# Substitutions in a minibinder against Bacillus subtilis NarJ

Target, the probable nitrate reductase molybdenum cofactor assembly chaperone NarJ: MNTTDRQITFSALSCLLSYPDEEWRAELPDWKALIQEIGNRQIREKLLHFFETSASYSPEALIEHYVYTFDFGKKTNMYVTYFNSGEQRERGIELLHLKNTYEQSGFLPTEKELPDYLPLMLEFAAAAEIEAARSVFEKYLSNVRELASRLEKNDSIYAELLHVLLAALENIGVRESVEGAVQA

Starting minibinder, 68 residues: MPPSKLDSEPEILERSPDGRWIEFGVEVKDKNGNPVLITARIIDASEETARQLFKALAKRAARKIRSQ

Computed backbone of the complex, before any changes:
């Protein structure tokens, strides 16, 4: 996938995976128009299908679905390091690594944003050089797959967006890290 | 004004000599009223597509800046 496809895909995923408030809904027509410009047919069609699926929900029902899925779901939250061990020390190391990766690319999250929040990682991946975008996700590809699998099991409409993410990561050459090991 | 709305239309700040990218900018105010310039370079897209993508990204950035 070319640079424009990557920028649109990851930016749209970041938006679509965010809390579906009134501003989110007001932005949907712009994102739908941009998604039409994606050259990769499989990614484009799956993203467009999400608009049909989400439109079947009232605004209130979609918010309830989002909150139930990502705030109350035990294994379906948006903080990708949460799946690794549950140990706070290990998560702190991973959060610091992500923060350093962002800073090395000149990307400065707000003070309220944790570096492992998936929409933030996607925002970075859209803006960064392709190698930096790969590096952010290499350690967490299995976490993304696990999230996708759990969303499918729960019949969540957000499973489709995670499948798009997995396809996009494969297209830019992200490979699973064998062990994110503490060896050094 | 809604937190994500832009006060003005984005402007083209620069075009690459080889025609491969366009840099857009738009000024917004943060929660304290301080001006912030949002910019991005959009690569390998028509001017129309690049403008639409920049607008969408700038609205999200403006929302973050105003809600901090």
């Amino acid at each position: 996938m070319n640079t424009t496809d990557r920028q649109i895909t990851f930016s749209a995923l970041s938006c679509l995976l965010s809390y579906p408030d009134e501003e989110w809904r007001a932005e949907l027509p712009d994102w739908k128009a941009l998604i039409q410009e994606i050259g990769n047919r499989q990614i484009r069609e799956k993203l467009l299908h999400f608009f049909e699926t989400s439109a079947s929900y009232s605004p209130e029902a979609l918010i309830e679905h989002y909150v139930y899925t990502f705030d109350f779901g035990k294994k379906t939250n948006m903080y990708v390091t949460y799946f690794n061990s549950g140990e706070q020390r290990e998560r702190g190391i991973e959060l610091l690594h992500l923060k350093n990766t962002y800073e090395q690319s000149g990307f400065l999250p707000t003070e309220k944003e944790l570096p492992d929040y998936l929409p933030l990682m996607l925002e970075f991946a859209a803006a960064a050089e392709i190698e930096a975008a790969r590096s952010v996700f290499e350690k967490y590809l299995s976490n993304v797959r696990e999230l996708a699998s759990r969303l499918e099991k729960n019949d969540s409409i957000y499973a489709e967006l995670l499948h798009v993410l997995l396809a996009a990561l494969e297209n830019i050459g992200v490979r699973e890290s064998v062990e994110g090991a503490v060896q050094a | 004004m809604p937190p994500s709305k832009l006060d003005s239309e984005p402007e083209i700040l620069e075009r690459s000599p080889d025609g491969r990218w366009i840099e857009f900018g738009v000024e917004v105010k943060d929660k304290n009223g301080n001006p912030v310039l949002i910019t991005a370079r959009i690569i390998d897209a028509s001017e129309e597509t690049a403008r639409q993508l920049f607008k969408a990204l700038a609205k999200r950035a403006a929302r973050k800046i105003r809600s901090q």

The site on NarJ is largely helical. It includes a hydrophobic patch at Trp31 and Leu34, a polar stretch at Thr3, Thr4 and Gln7, and the acidic residues Asp21, Glu23, Asp30, Glu113 and Glu123. The starting binder lays its helix across the patch and meets the acids with lysine and arginine side chains, while its third strand runs beside the target's Thr3 and Thr4.

All structures and binding outcomes here are computational estimates, and none has been measured.

## Step 1: A56L

The A56L variant's predicted affinity rises above that of the starting design. On the binder helix, Ala56 reaches only the target's Trp31, whereas leucine lies against Glu27, Asp30, Trp31 and Leu34. The larger side chain likely buries more of the hydrophobic patch, enough to outweigh a lost salt bridge between binder Lys59 and target Asp30. A56L is carried forward.

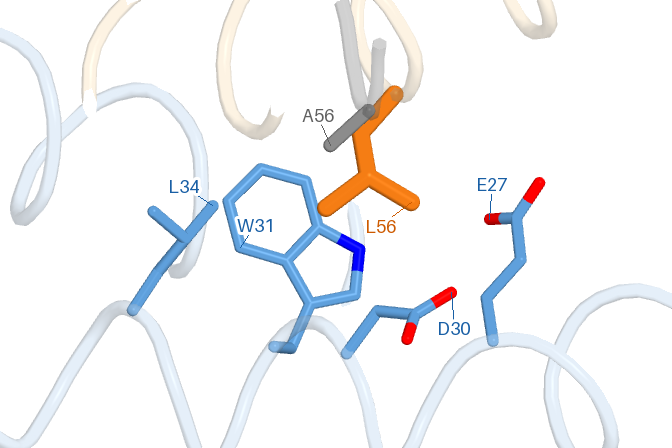
A56L, with the old side chain in gray, the new one in orange, and target Glu27, Asp30, Trp31 and Leu34 in blue. Only one of the repeated predictions is pictured each time, with dashes for its possible hydrogen bonds; the discussion ignores those that don't recur across predictions.

## Step 2: R60N

The binder with R60N is predicted to be comparable to the best design so far. Arg60, a helical turn beyond Leu56, hydrogen bonds to the target's Ser14 and Ser18 and rests against Cys15. Asparagine keeps only the Cys15 contact. The salt bridge from binder Lys59 to target Asp30 returns, which may offset the loss. The design keeps Arg60.

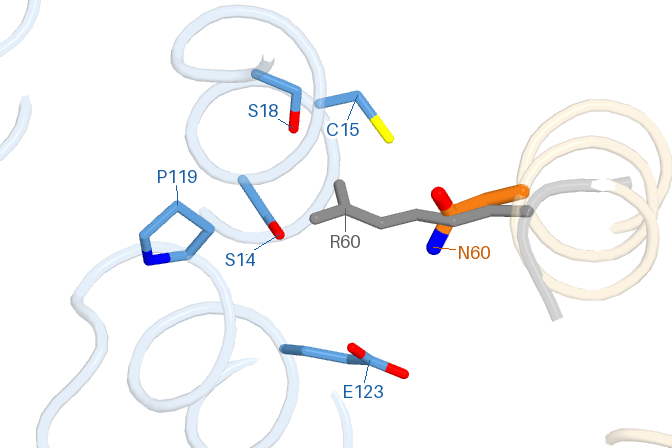
R60N with target Ser14, Cys15, Ser18, Pro119 and Glu123.

## Step 3: S4E, I43S and K64S

The binder with S4E, I43S and K64S is expected to bind far less avidly than the best design so far. Serine at helix position 64 gives up lysine's salt bridges to the target's Glu113 and Glu123, and contacts Thr110 instead. In the binder's N-terminal loop, Glu4 brings a negative charge close to target Glu23. On the third strand, Ser43 loses a backbone hydrogen bond to target Gln7. Both charge changes seem ill suited to an acidic surface, but the three effects cannot be separated. None is kept.

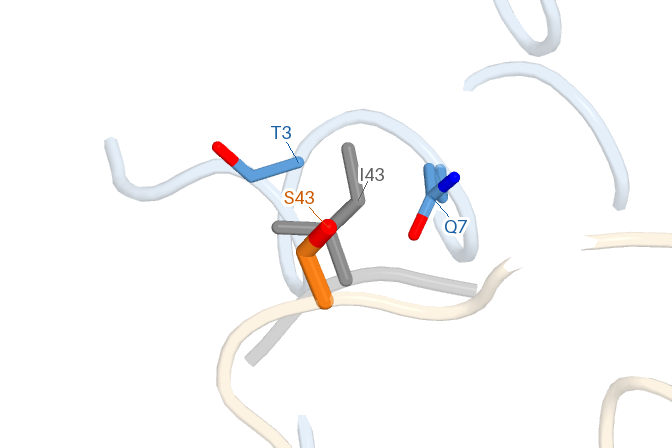
I43S beside target Thr3 and Gln7.

## Step 4: I43Y, Q52A and R63K

With I43Y, Q52A and R63K, the binder is expected to bind more tightly than the best design so far. Like isoleucine, Tyr43 sits against the target's Thr3 and makes backbone hydrogen bonds to Thr4 and Gln7. On the binder helix, position 52 only grazes target Leu34 before and after, and Lys63 preserves arginine's salt bridges to target Asp21 and Glu23. These unchanged contacts do not explain the gain. All three substitutions are carried forward.

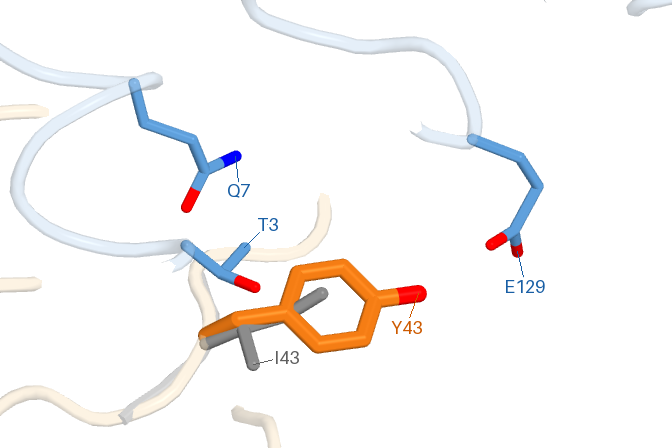
I43Y with target Thr3, Gln7 and Glu129.

## Step 5: K63Y

K63Y weakens predicted affinity relative to the best design so far. Tyrosine hydrogen bonds to the target's Asp21 and leans on Glu23, but cannot replace lysine's salt bridges to them. Backbone hydrogen bonds from binder Ser4 and Arg41 also disappear, although binder Tyr43 gains contacts around target Ala128. A positive charge appears to suit this acidic pair better than a neutral ring, and Lys63 stays.

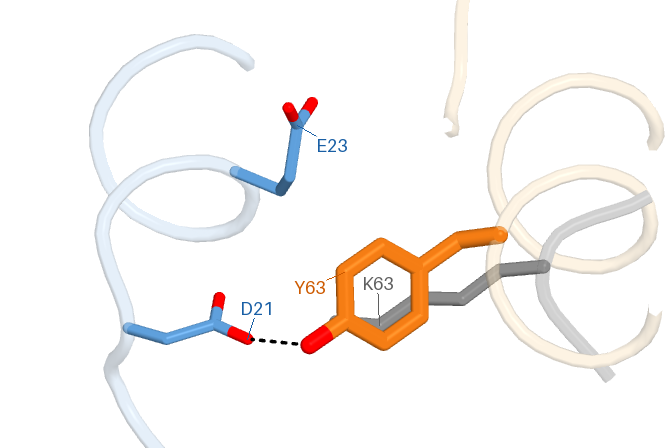
K63Y beside target Asp21 and Glu23.

## Step 6: S4G, K5Q and L53F

Applied to the best design so far, S4G, K5Q and L53F are together predicted to be neutral for binding. On the helix, Phe53 keeps leucine's contacts with the target's Gln7, Trp31 and Leu34 and adds Ile8 and Ser11. In the binder loop, Gly4 loses serine's side-chain hydrogen bond to target Glu23 but retains the backbone one. Gln5 brushes the same glutamate, where lysine had no lasting contact. Gains and losses may cancel, or all may be small. The set is not adopted.

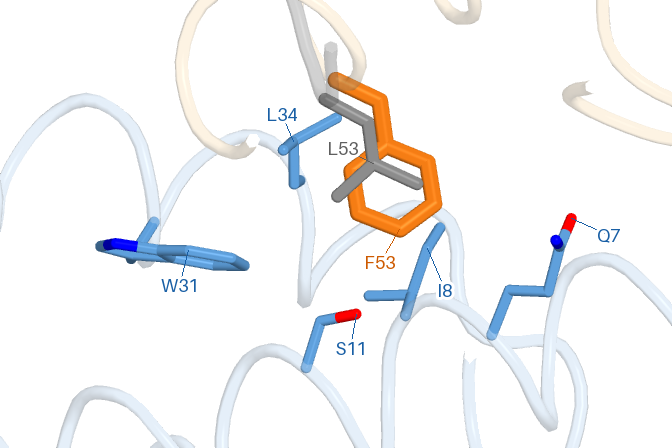
L53F among target Gln7, Ile8, Ser11, Trp31 and Leu34.

## Step 7: M1R, P2S and L57I

The predicted affinity of the M1R, P2S and L57I variant rises slightly above that of the best design so far. In the binder loop, Ser2 hydrogen bonds to target Glu23, which proline hardly reached. Position 1 makes no stable contact as either residue, and helix position 57 remains at the edge of target Ser11. The new hydrogen bond is a plausible source of the small gain, though it is not tested alone. All three are carried forward.

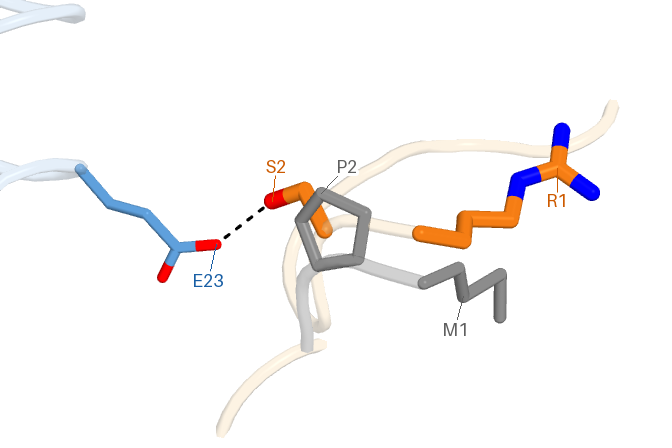
P2S and M1R with target Glu23.

## Step 8: A52K, L53F and R60Q

The binder with A52K, L53F and R60Q is predicted to be weaker than the best design so far. Binder Arg60 now forms a salt bridge to target Glu123 as well as hydrogen bonds to Ser14 and Ser18, and glutamine replaces these with glancing contacts. Binder Lys52 finds no steady partner, giving up alanine's faint touch on target Leu34, while Phe53 adds target Ser11. Losing arginine may contribute, but R60N was tolerated, so the cause is uncertain. None is kept.

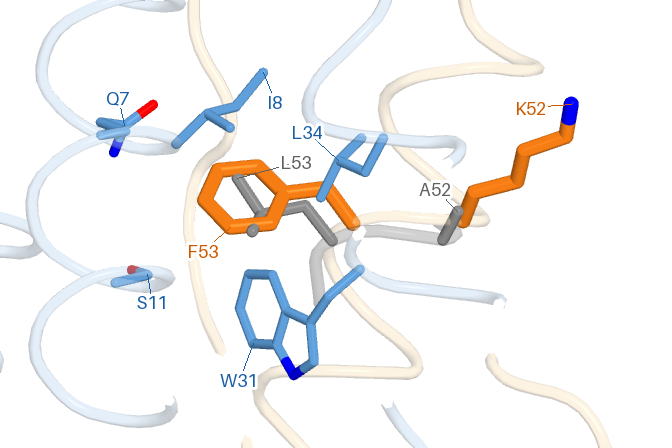
L53F and A52K with target Gln7, Ile8, Ser11, Trp31 and Leu34.

## Step 9: I42N, L56V and R60L

The binder with I42N, L56V and R60L is expected to bind much less avidly than the best design so far. Leu60 loses all of arginine's steady contacts, as might be expected of a nonpolar side chain facing serines and a glutamate. The shorter Val56 no longer reaches target Glu27. On the strand, Asn42 turns a marginal contact with target Gln7 into a hydrogen bond, evidently too little to compensate. The set is dropped.

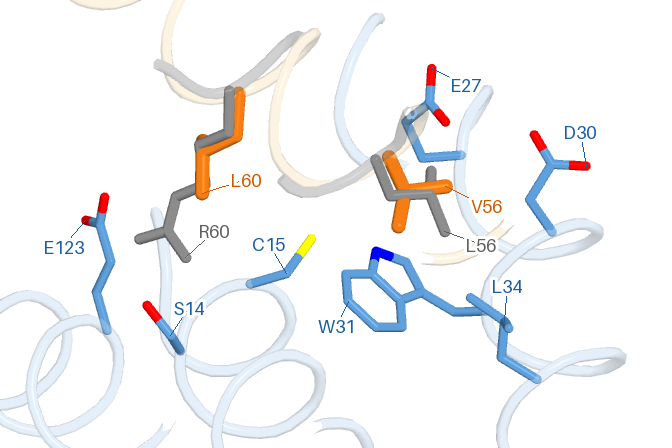
L56V and R60L with target Ser14, Cys15, Glu27, Asp30, Trp31, Leu34 and Glu123.

## Step 10: L56V

With L56V alone, the binder is expected to bind less tightly than the best design so far. Valine holds on to the target's Trp31 and Leu34 but loses Glu27 and Asp30. Together with step 1, this suggests that the position needs leucine's reach; valine's β-branch is also less favorable in a helix. The drop is smaller than in step 9, implying that I42N, R60L or both added to the cost there. Leu56 stays.

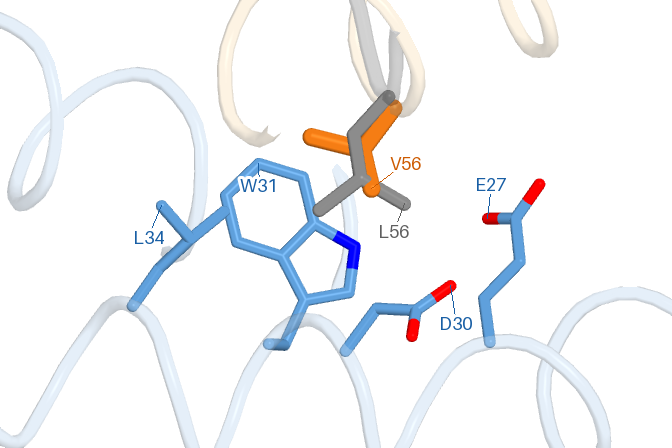
L56V with target Glu27, Asp30, Trp31 and Leu34.

## Step 11: S4E, I57L and Q68E

Together, S4E, I57L and Q68E greatly weaken predicted affinity relative to the best design so far. Binder Glu4 exchanges a hydrogen bond to target Glu23 for a close approach of like charges, and neighboring Ser2 and Pro3 lose their hold on that residue. At the binder's C-terminus, Glu68 hydrogen bonds to the target's Thr110 and the Glu111 backbone but leaves Lys112. Position 57 still only skims target Ser11. S4E is shared with step 3, which makes repulsion a likely contributor without isolating it. None is kept.

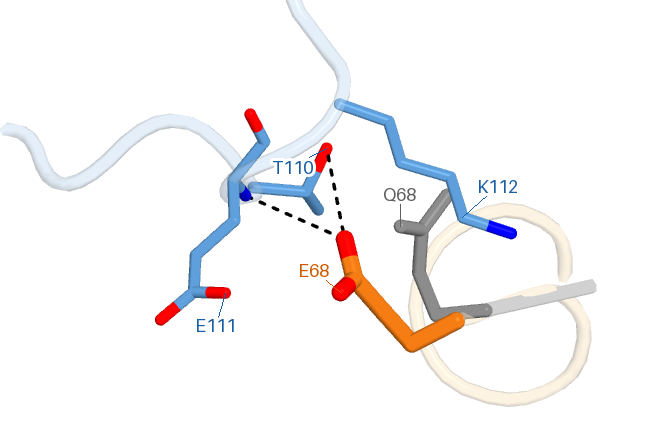
Q68E beside target Thr110, Glu111 and Lys112.

## Step 12: R20T, Y43L and L53I

Applied to the best design so far, R20T, Y43L and L53I strongly disfavor modelled binding. Leu43 still touches the target's Thr3, but its backbone hydrogen bonds to Thr4 and Gln7 are gone, as is the one from binder Arg41 to Gln7. Ile53 keeps target Ile8 and Leu34 but loses Gln7 and Trp31. Loop residue Thr20 gives up only a faint contact with target Thr3. Loosening the strand and the helix at once may account for the size of the drop. The set is discarded.

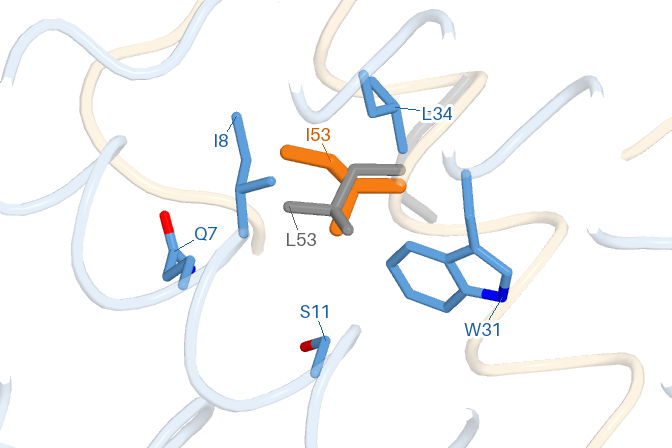
L53I among target Gln7, Ile8, Ser11, Trp31 and Leu34.

## Step 13: S4G, I57L and K63R

The predicted affinity of the S4G, I57L and K63R variant sinks below that of the best design so far. Arg63 pairs with the target's Glu23 and Glu27, where lysine paired with Asp21 and Glu23. Gly4 can bond to target Glu23 only through the backbone, and position 57 remains marginal at target Ser11. Two of these substitutions undo parts of earlier favorable sets, but the modest contact changes single out no cause. None is kept.

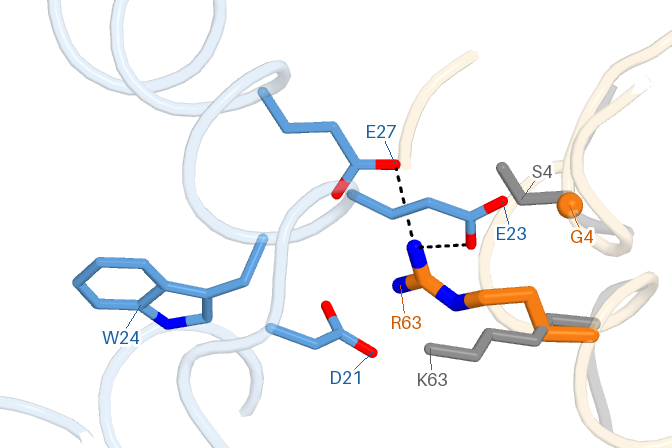
K63R and S4G with target Asp21, Glu23, Trp24 and Glu27.

## Step 14: D44Y, A45L and R60Q

The binder with D44Y, A45L and R60Q is computed to be weaker than the best design so far. In the loop after the third strand, Tyr44 and Leu45 settle against the target's Thr3 and Thr4 respectively, but Asp44's backbone hydrogen bond to Thr4 is lost. Gln60 retains only target Cys15 from arginine's network. The added packing apparently does not repay the missing polar interactions, and the set is dropped.

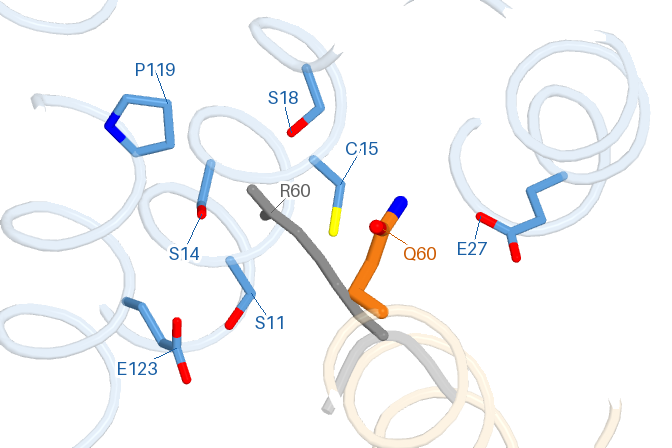
R60Q with target Ser11, Ser14, Cys15, Ser18, Glu27, Pro119 and Glu123.

## Step 15: D44T, I57T and R60G

The binder with D44T, I57T and R60G is expected to bind less avidly than the best design so far. Gly60 makes none of arginine's contacts and may destabilize the helix. Thr44 loses the backbone hydrogen bond to target Thr4, while Thr57, peripheral like isoleucine, just brushes target Ser11 and Trp31. As in step 14, positions 44 and 60 change together, so their effects cannot be told apart. None is kept.

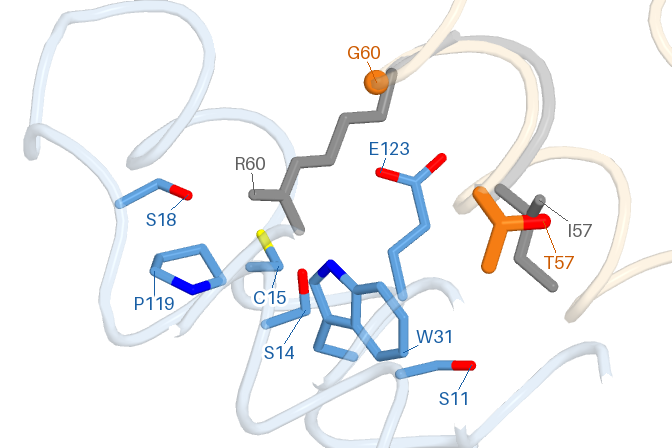
R60G and I57T with target Ser11, Ser14, Cys15, Ser18, Trp31, Pro119 and Glu123.

## The resulting design

The best design overall comes from step 7 and carries M1R, P2S, I43Y, Q52A, A56L, L57I and R63K. It is predicted to bind far better than the starting design, and its interface is modelled with confidence.

Final sequence: RSPSKLDSEPEILERSPDGRWIEFGVEVKDKNGNPVLITARIYDASEETARALFKLIAKRAAKKIRSQ

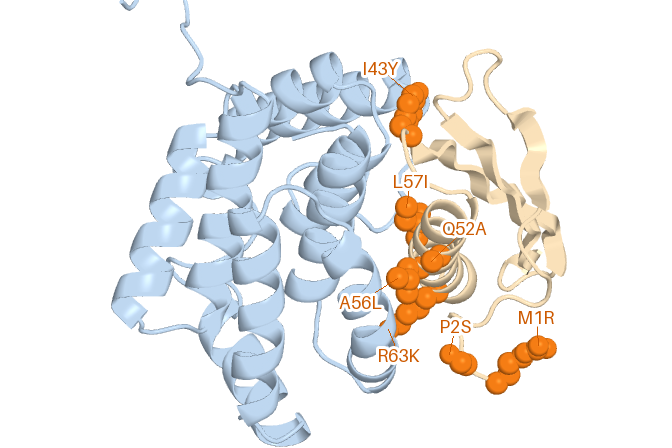
The final complex, with the target in pale blue, the binder in pale orange and the side chains that differ from the start as orange spheres.

## What NarJ wants from a binder

The predictions favor hydrophobic side chains at binder positions 53 and 56 that cover the target's Trp31 and Leu34. Leucine at 56 has the clearest support, outperforming both alanine and valine in single substitutions. At 53, leucine and phenylalanine both reach Trp31, whereas isoleucine does not.

Around this core, the predictions favor positive charge: binder Lys63 facing target Asp21 and Glu23 and, on less direct evidence, Lys64 facing target Glu113 and Glu123. Binder Arg60 links the target's Ser14, Ser18 and Glu123. Asparagine is tolerated there in an earlier design, but every set containing glutamine, leucine or glycine at 60 fares worse.

At the edges, the favored design keeps backbone hydrogen bonds from binder Arg41, Tyr43 and Asp44 to the target's Thr4 and Gln7, and offers small polar side chains, Ser2 and Ser4, to target Glu23. The predictions argue against shortening Leu56 or replacing Lys63 with a neutral aromatic residue. Combined substitutions also suggest avoiding an acid at position 4 and any change that disturbs the backbone bonds along the third strand.